Substitutions in an antibody Fv directed at arsenate reductase

The target was arsenate reductase (glutaredoxin) from Bacteroidota, possibly a single domain of it: MITIYHNNRCSKSRSGLEIVENSGKPFEVKKYLEDVPSEEELKNIISLLKIEPIELVRKNEVIWKENYKGKVLSDAEIISAMIQNPKLIERPIVVNGNQAIIGRPQEKILEIL

The starting Fv, numbered sequentially along each chain, was: VH: DVQLQESGPGLVKPSQSLSLTCSVTGYSITRVAIWNWIRQFPGNKLEWMGYIMNNGNTSYNPSLKNRVSITRDTSKNQFFLKLNSVTAEDTARYYCTRLYSTDLYWGQGTLVTVSA VL: DIVMTQSQKFMSTSVGDRVSITCKASQNDDIDVAWYQQKPGQSPKLLIYSTSDRHTGVPDRFTGSGSGTDFTLTINNMKSEDLADYFCQQGLISPGTFGAGTKLELK

Predicted complex (target, then binder):
């Protein structure tokens, strides 16, 4: 079962969705801005991505620059920031079983299909 | 090593169909990848025409207005381009490519001239 | 559709120069850019993807930069083997549009 964390206003997310749709594999779409991931769900995603939490943050967002930039933050605080402000979460994220990838460029999604 | 080789008629008459074959060695076209056709016009402009995925699903450039179709023969490890109702404006060098993640392999390209 | 415009078709340059090739997108839709090199008689080769990431084996004298609608491929310390056509592309697949290309020539 493939899950894509999707924002339809993002061209990379739309292109990632196309790849997942055309894969022919069963999938679900999570609109993470409307249905925000739980702390447990986001921790699992970060673990599957094999990244540090800060690497999932969209640092050019005004919310980040105004409220978090320049502060020393724990991993838990960074995860909390993304949960409270889901626009901070980089997209698209594709999860397939025990594998996950950020679809940037979207063609990297092929690696986990 | 993956290798792609385009083949087909080098000359096609206007209003007819252009048909090309991409023969693939070193990688099965049923393994995960995106298999594209891209053409290069006189003057070097490049245009993506469409792809076929490893499962046979296709996506096409809307600017080609349903003139294009891409099919495959998995037993021969080949995929095909068909372009209908050609005009002189379809004269180009046609490439097939294999895209897996950021790995992009190009064939050598084949020149197709559309002339009466 | 996003149109990628390379405003200069030709650029005259010399070995050792710093050369900047520009590409402009018609709209800002959270895009990134790939850059390709094509030498005479050869197929295009991927140099840069995701605006600034060098493809495997690409020398570090090639750098990509830009954001929004304005993107640049920079060649530092240009070498004779760098004389080629250079193309930008929005994305790597559908509806990946290409710029018309820029040819680097010796003065």
């Amino acid at each position: 079962m493939i899950t894509i964390y999707h924002n339809n206003r993002c061209s990379k997310s739309r292109s990632g969705l196309e790849i997942v749709e055309n894969s022919g594999k069963p999938f679900e779409v999570k609109k993470y801005l409307e249905d925000v991931p739980s702390e447990e769900e986001l921790k699992n995603i970060i673990s599957l991505l094999k990244i540090e939490p800060i690497e999932l943050v969209r640092k050019n967002e005004v919310i980040w620059k105004e409220n978090y930039k320049g502060k020393v933050l724990s991993d838990a605080e960074i995860i909390s920031a993304m949960i409270q402000n889901p626009k901070l979460i980089e997209r698209p994220i594709v999860v397939n079983g025990n594998q996950a990838i950020i679809g940037r460029p979207q063609e990297k999604i092929l690696e986990i299909l | 090593d993956v290798q792609l080789q385009e083949s087909g008629p080098g000359l096609v008459k206007p209003s007819q169909s252009l048909s090309l074959t991409c023969s693939v060695t070193g990688y099965s076209i049923t393994r995960v990848a995106i298999w594209n056709w891209i053409r290069q016009f006189p003057g070097n402009k490049l245009e993506w025409m469409g792809y076929i995925m490893n499962n046979g699903n296709t996506s096409y450039n809307p600017s080609l207005k349903n003139r294009v179709s891409i099919t495959r023969d998995t037993s021969k490890n080949q995929f095909f381009l068909k372009l209908n109702s050609v005009t002189a404006e379809d004269t180009a060098r046609y490439y097939c490519t294999r895209l897996y993640s950021t790995d992009l392999y190009w064939g050598q390209g084949t020149l197709v001239t559309v002339s009466a | 559709d996003i149109v990628m415009t390379q405003s200069q078709k030709f650029m005259s340059t010399s070995v050792g120069d710093r050369v900047s090739i520009t590409c402009k997108a018609s709209q800002n839709d959270d895009i990134d850019v790939a850059w390709y090199q094509q030498k005479p008689g050869q197929s295009p080769k991927l140099l840069i993807y995701s605006t600034s990431d060098r493809h495997t084996g690409v020398p570090d004298r090639f750098t990509g930069s830009g954001s929004g609608t304005d993107f640049t491929l920079t060649i530092n310390n240009m070498k004779s083997e760098d004389l080629a056509d250079y193309f930008c592309q929005q994305g790597l697949i559908s509806p990946g549009t290409f710029g018309a290309g820029t040819k680097l020539e010796l003065k």

All structures and effects described here are unverified predictions from a structural model, not measurements.

With light-chain D29I, affinity for the target was predicted to decrease sharply. Asp29, in CDR-L1, had formed a salt bridge with the target's Arg14 and a backbone hydrogen bond to Ser11. The variant could not be placed reliably on the target, so its contacts were unknown. Isoleucine cannot pair with arginine, and its branched side chain may also have suited this polar loop poorly.

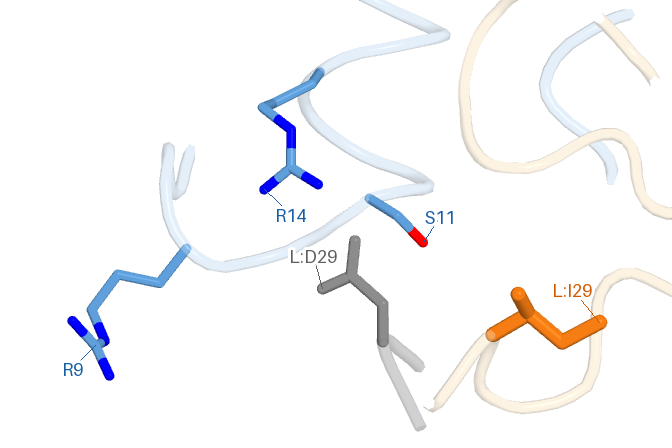
Light-chain D29I is overlaid on the earlier pose near the target's Arg9, Ser11 and Arg14, with the old side chain gray, the new one orange and target residues blue. Each close-up shows one of several predicted models, with close polar atoms joined by dashes; the text follows the consensus of the predictions, so the two can differ.

Once light-chain S94H was introduced, the Fv was expected to bind about as before. Ser94, in CDR-L3, had only grazed the target's Glu18, whereas histidine lay against it and formed a hydrogen bond. Light-chain Asp30 also came into contact with the target's Cys10. These additions brought no evident benefit, for reasons the contacts did not reveal, and the starting design remained the incumbent.

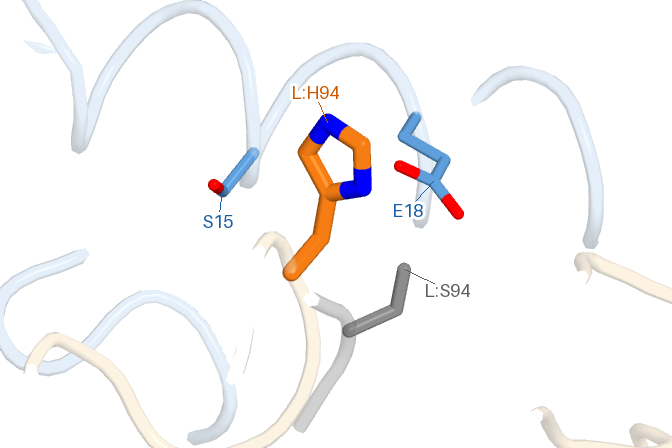
Light-chain S94H is shown with the target's Ser15 and Glu18.

The sequence containing heavy-chain Y51S and Y100I bound far more loosely in the model, with no dependable pose. Tyr51, in CDR-H2, had hydrogen-bonded to the target's Glu18 and Asn22, while Tyr100, in CDR-H3, had rested against Leu110 and Glu111. Serine keeps a hydroxyl but lacks tyrosine's reach, and isoleucine offers no flat aromatic face. Either loss could have been responsible.

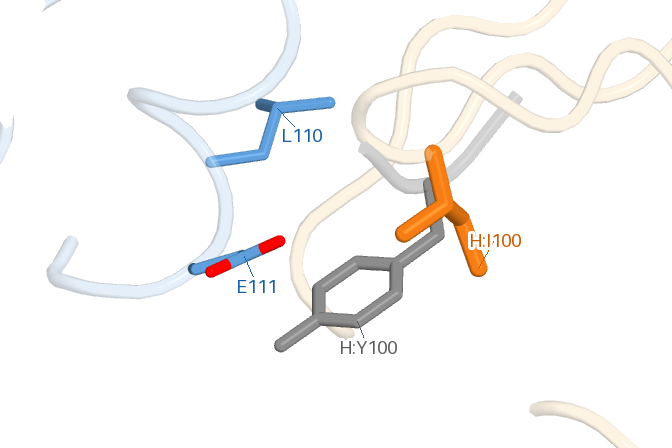
Heavy-chain Y100I is overlaid on the earlier pose beside the target's Leu110 and Glu111.

In predicted binding, heavy-chain L99M with light-chain D30A and I93Y left the Fv on a par with the incumbent. Heavy-chain Met99 kept leucine's contact with the target's Glu107. Light-chain Ala30 gave up the salt bridges to Arg91 and Arg104 and touched Cys10 instead. Light-chain Tyr93 extended isoleucine's footprint from Ile19 and Glu107 to Ser15, Glu18 and Gln106. The broader packing may have offset the lost charge pairing, but the substitutions were not tested separately, and none was kept.

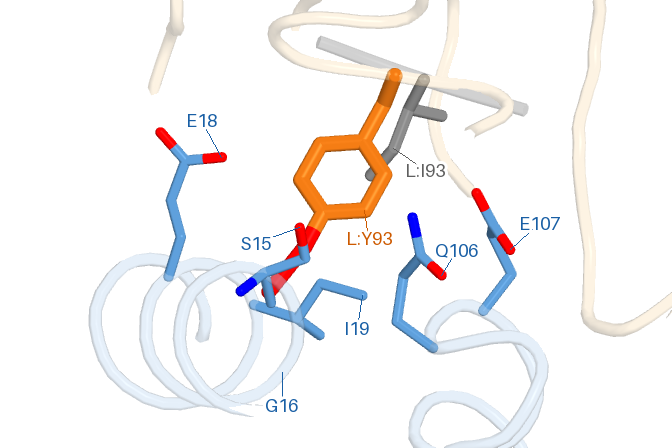
Light-chain I93Y is shown with the target's Ser15, Gly16, Glu18, Ile19, Gln106 and Glu107.

Heavy-chain Y51A was tried, and modelled binding dropped steeply. A methyl group could not supply tyrosine's hydrogen bonds to the target's Glu18 and Asn22, and no trustworthy complex emerged. This substitution stood alone, so it suggested that losing Tyr51 would also have been enough to explain the earlier result with serine.

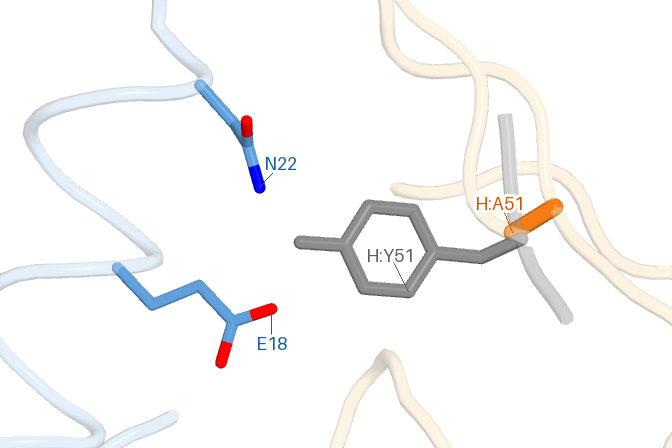
Heavy-chain Y51A is shown with the target's Glu18 and Asn22.

With light-chain D32N and I93L, affinity was predicted to stay roughly put. Asn32 lay against the target's Lys12 as aspartate had, suggesting that this contact did not require a charge. Leu93 still met Ile19 but no longer Glu107, and heavy-chain Tyr51 lost its hydrogen bond to Glu18. That bond alone therefore seemed not to account for the tyrosine's importance. The incumbent was unchanged.

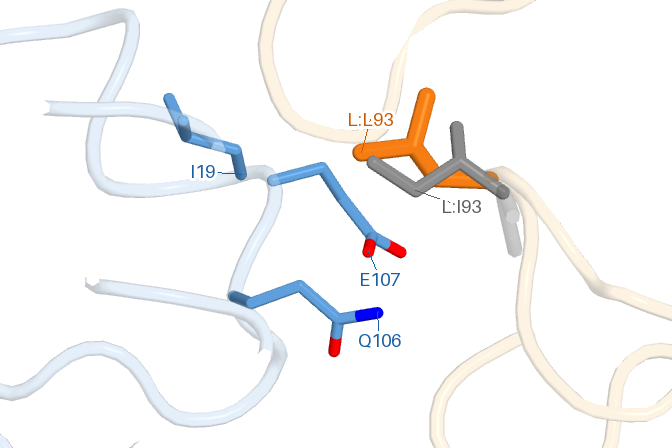
Light-chain I93L is shown with the target's Ile19, Gln106 and Glu107.

Once heavy-chain N55T and L99F were introduced, the Fv was expected to bind much more loosely, and its position became uncertain. Asn55, in CDR-H2, had hydrogen-bonded to the backbone of the target's Asn22 and Ser23, at the end of a helix. Threonine may have been too short to do so. Alternatively, a rigid phenylalanine may have crowded the space beside Glu107 that had accepted leucine and flexible methionine.

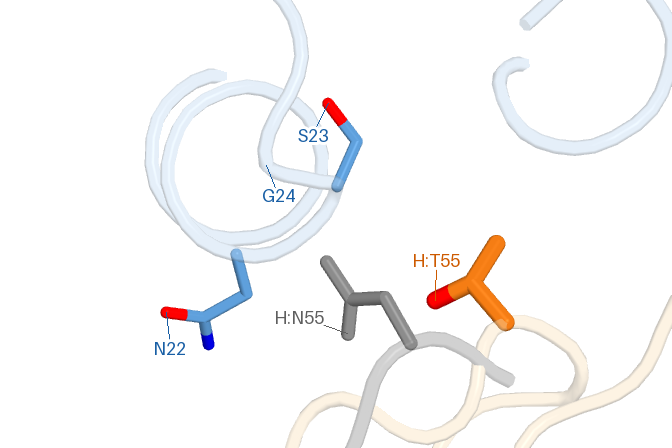
Heavy-chain N55T is shown with the target's Asn22, Ser23 and Gly24.

The sequence containing heavy-chain S59N with light-chain Y49D and S50G bound far more loosely by prediction and had no settled pose. Heavy-chain Ser59 had hydrogen-bonded to the target's Glu18. In the light chain, framework Tyr49 had lain against Pro105, and Ser50 had brushed Arg104 and Pro105. Exchanging an aromatic ring for a carboxylate beside proline was a plausible cause, though the longer asparagine or more flexible glycine could also have contributed.

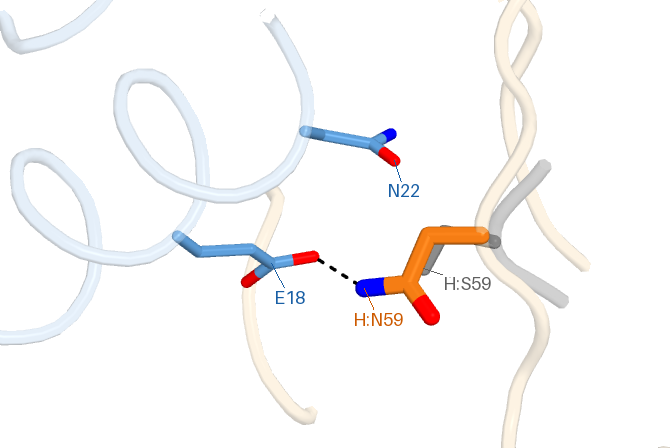
Heavy-chain S59N is shown with the target's Glu18 and Asn22.

In predicted binding, light-chain P95H made the Fv superior to the incumbent. Pro95, in CDR-L3, had made no lasting contact, whereas histidine leaned on the target's Glu18 and hydrogen-bonded to it. Elsewhere, heavy-chain Ile34 reached Ile19, heavy-chain Ser101 formed a backbone-to-backbone hydrogen bond with Glu107, and light-chain Leu92 met Pro105, while light-chain Ile93 left Ile19. Histidine at position 94 had engaged Glu18 without benefit, so the gain probably owed something to this wider adjustment, perhaps permitted by removing proline. The variant became the incumbent.

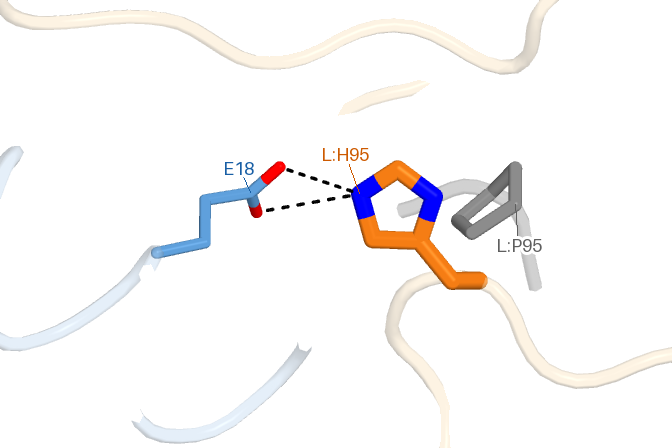
Light-chain P95H is shown with the target's Glu18.

Heavy-chain I34D and light-chain H95K were tried together, and modelled binding fell heavily, leaving no credible pose. Ile34, in CDR-H1, had contacted the target's Ile19 and Leu110, a hydrophobic setting in which a carboxylate would be costly to bury. Lysine could in principle have paired with Glu18, but it lacked the ring that His95 had laid against that residue. The two effects could not be separated.

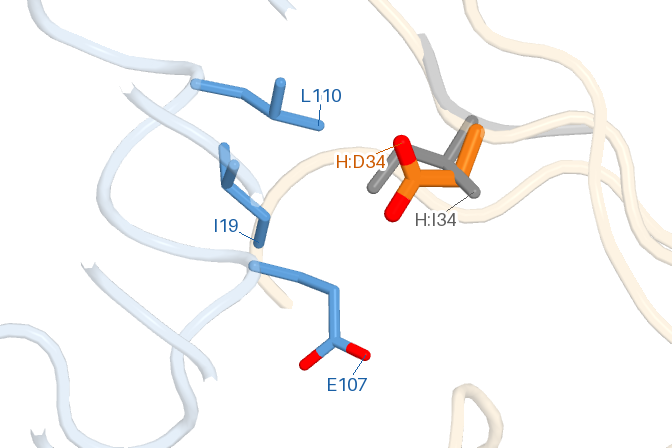
Heavy-chain I34D is overlaid on the earlier pose near the target's Ile19, Glu107 and Leu110.

With light-chain D29I, D32Q and S94Y, affinity was predicted to decrease greatly, and the complex could not be modelled with assurance. In the incumbent, Asp29 hydrogen-bonded to the target's Ser11, Asp32 now formed a salt bridge with Arg104, and Ser94 now bonded to Gln106 and Glu107 through both backbone and side chain. Glutamine removed a charge, and tyrosine was probably too large for serine's niche. D29I, however, had been damaging alone in the starting design and might have sufficed again.

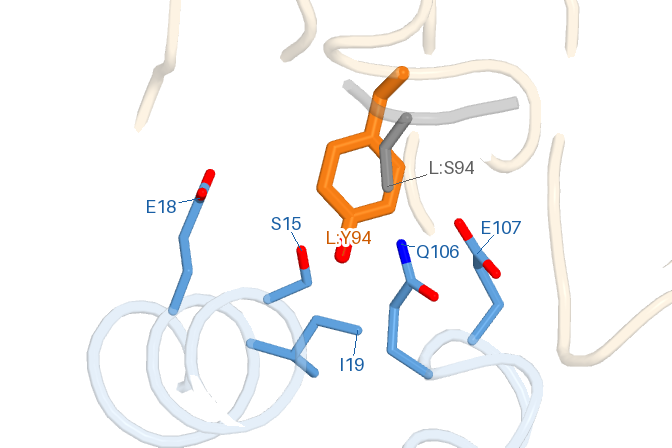
Light-chain S94Y is shown with the target's Ser15, Glu18, Ile19, Gln106 and Glu107.

Once heavy-chain I34W and M53T and light-chain H95Q were introduced, the Fv was expected to bind far more loosely, with no well-defined placement. Tryptophan may have overfilled the space that Ile34 occupied by the target's Ile19 and Leu110. Threonine shortened the side chain with which Met53 had covered Asn22, and glutamine removed the histidine ring from Glu18. No single cause could be assigned.

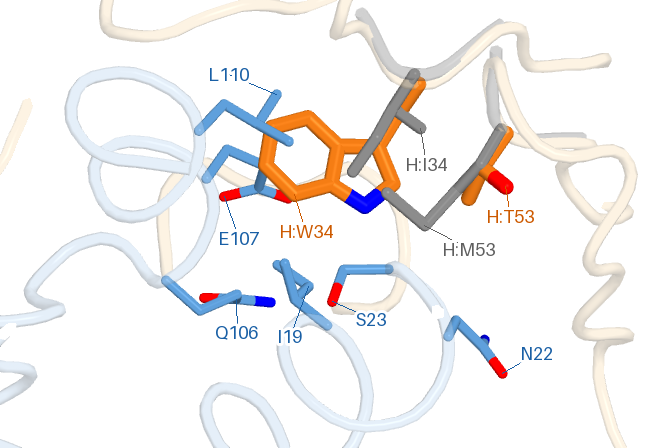
Heavy-chain I34W and M53T are overlaid on the earlier pose near the target's Ile19, Asn22, Ser23, Gln106, Glu107 and Leu110.

The sequence containing heavy-chain I34L and light-chain L92F bound more tightly in the model. Heavy-chain Leu34 kept the contact with the target's Leu110, though not here with Ile19. Light-chain Phe92 met Pro105 as leucine had, and aromatic rings often stack well on proline. In the heavy chain, Met53 also reached Ser23, and the Thr58 backbone gained a hydrogen bond to Asn22. A closer overall fit was a reasonable inference, though neither substitution could be credited alone. Both were carried forward.

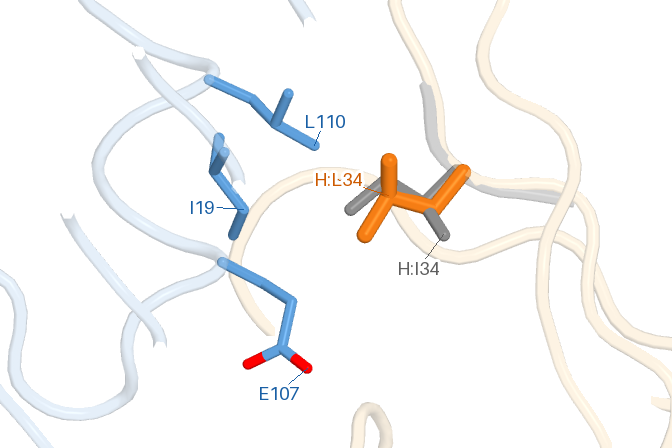
Heavy-chain I34L is shown with the target's Ile19, Glu107 and Leu110.

In predicted binding, heavy-chain V32I, L99V and T102V made the Fv superior to the incumbent. Ile32, in CDR-H1, kept valine's contact with the target's Leu110 and extended to Leu113. In CDR-H3, the smaller Val99 still met Glu107, and Val102 lay against Pro105 and Lys108 as threonine had. Replacing threonine's hydroxyl with a methyl plausibly suited the proline ring and lysine's hydrocarbon stem. The gain belonged to the set, and this variant became the incumbent.

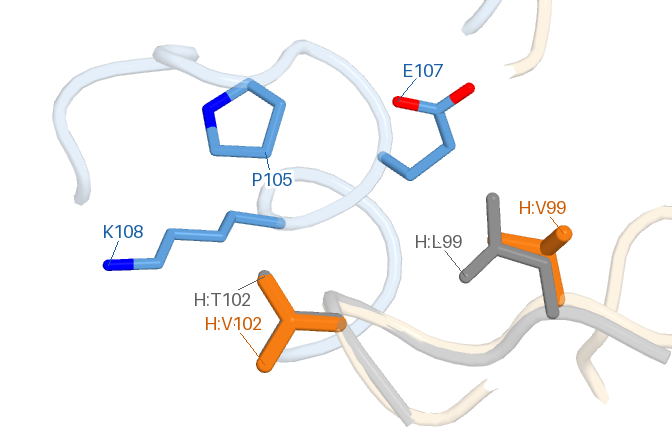
Heavy-chain T102V and L99V are shown with the target's Pro105, Glu107 and Lys108.

Heavy-chain L34Y, T58R and Y100F were tried, and modelled binding dropped markedly. Tyr34 touched the target's Ile19 and Leu110, as Leu34 by then did, and Phe100 retained the contacts with Leu110 and Glu111. Arg58 only skimmed Asn22, without threonine's backbone hydrogen bond, and light-chain Ser94 lost a hydrogen bond to Gln106. The bulkier tyrosine may have nudged the partners apart, but the contacts explained so large a decline only in part. The incumbent stood.

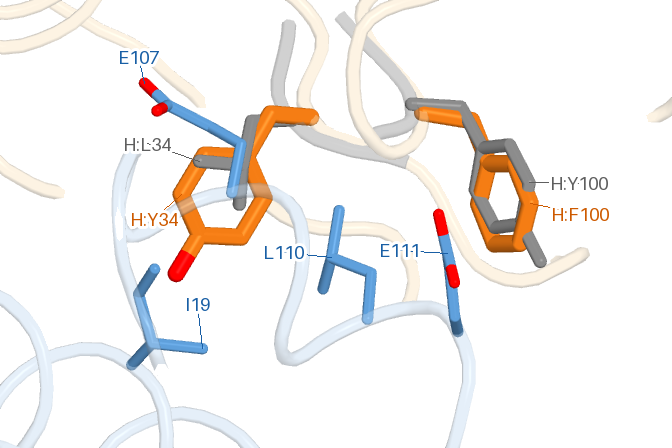
Heavy-chain L34Y and Y100F are shown with the target's Ile19, Glu107, Leu110 and Glu111.

The best design therefore carried heavy-chain V32I, I34L, L99V and T102V with light-chain L92F and P95H. It had a confidently modelled interface and was predicted to bind far better than the starting Fv.

Its sequence was: VH: DVQLQESGPGLVKPSQSLSLTCSVTGYSITRIALWNWIRQFPGNKLEWMGYIMNNGNTSYNPSLKNRVSITRDTSKNQFFLKLNSVTAEDTARYYCTRVYSVDLYWGQGTLVTVSA VL: DIVMTQSQKFMSTSVGDRVSITCKASQNDDIDVAWYQQKPGQSPKLLIYSTSDRHTGVPDRFTGSGSGTDFTLTINNMKSEDLADYFCQQGFISHGTFGAGTKLELK

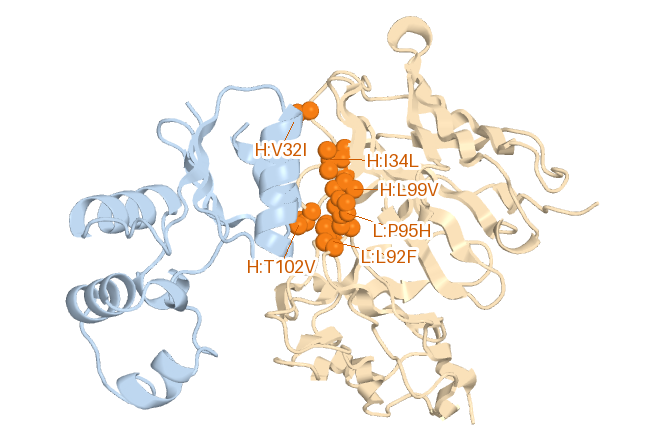
The whole final complex is shown with the target pale blue, the Fv pale orange and the side chains that differ from the start as orange spheres.

The predictions favored polar partners for the target's Glu18 and the helix end at Asn22 and Ser23. Heavy-chain Tyr51 and light-chain His95 had the clearest support, with heavy-chain Asn55, Asn57, Ser59 and the Thr58 backbone completing the network. Against Ile19, Leu110 and Leu113, they favored medium aliphatic side chains at heavy-chain positions 32 and 34. The stretch from Pro105 to Glu111 was matched by heavy-chain Val99, Tyr100 and Val102 and light-chain Phe92 for packing, and by small serines at heavy-chain 101 and light-chain 94 for hydrogen bonding. Light-chain Asp30 and Asp32 complemented the target's arginines, notably Arg104, although Asp30 sat near the like-charged Glu90 and both had been replaceable in early combinations.

The predictions argued most directly against shrinking heavy-chain Tyr51 or placing isoleucine at light-chain 29. Charged or aromatic residues at heavy-chain 34, and replacements for light-chain His95, also fared poorly, though only in combination with other substitutions. Overall, they favored preserving the polar network and making modest adjustments to the hydrophobic side chains around it.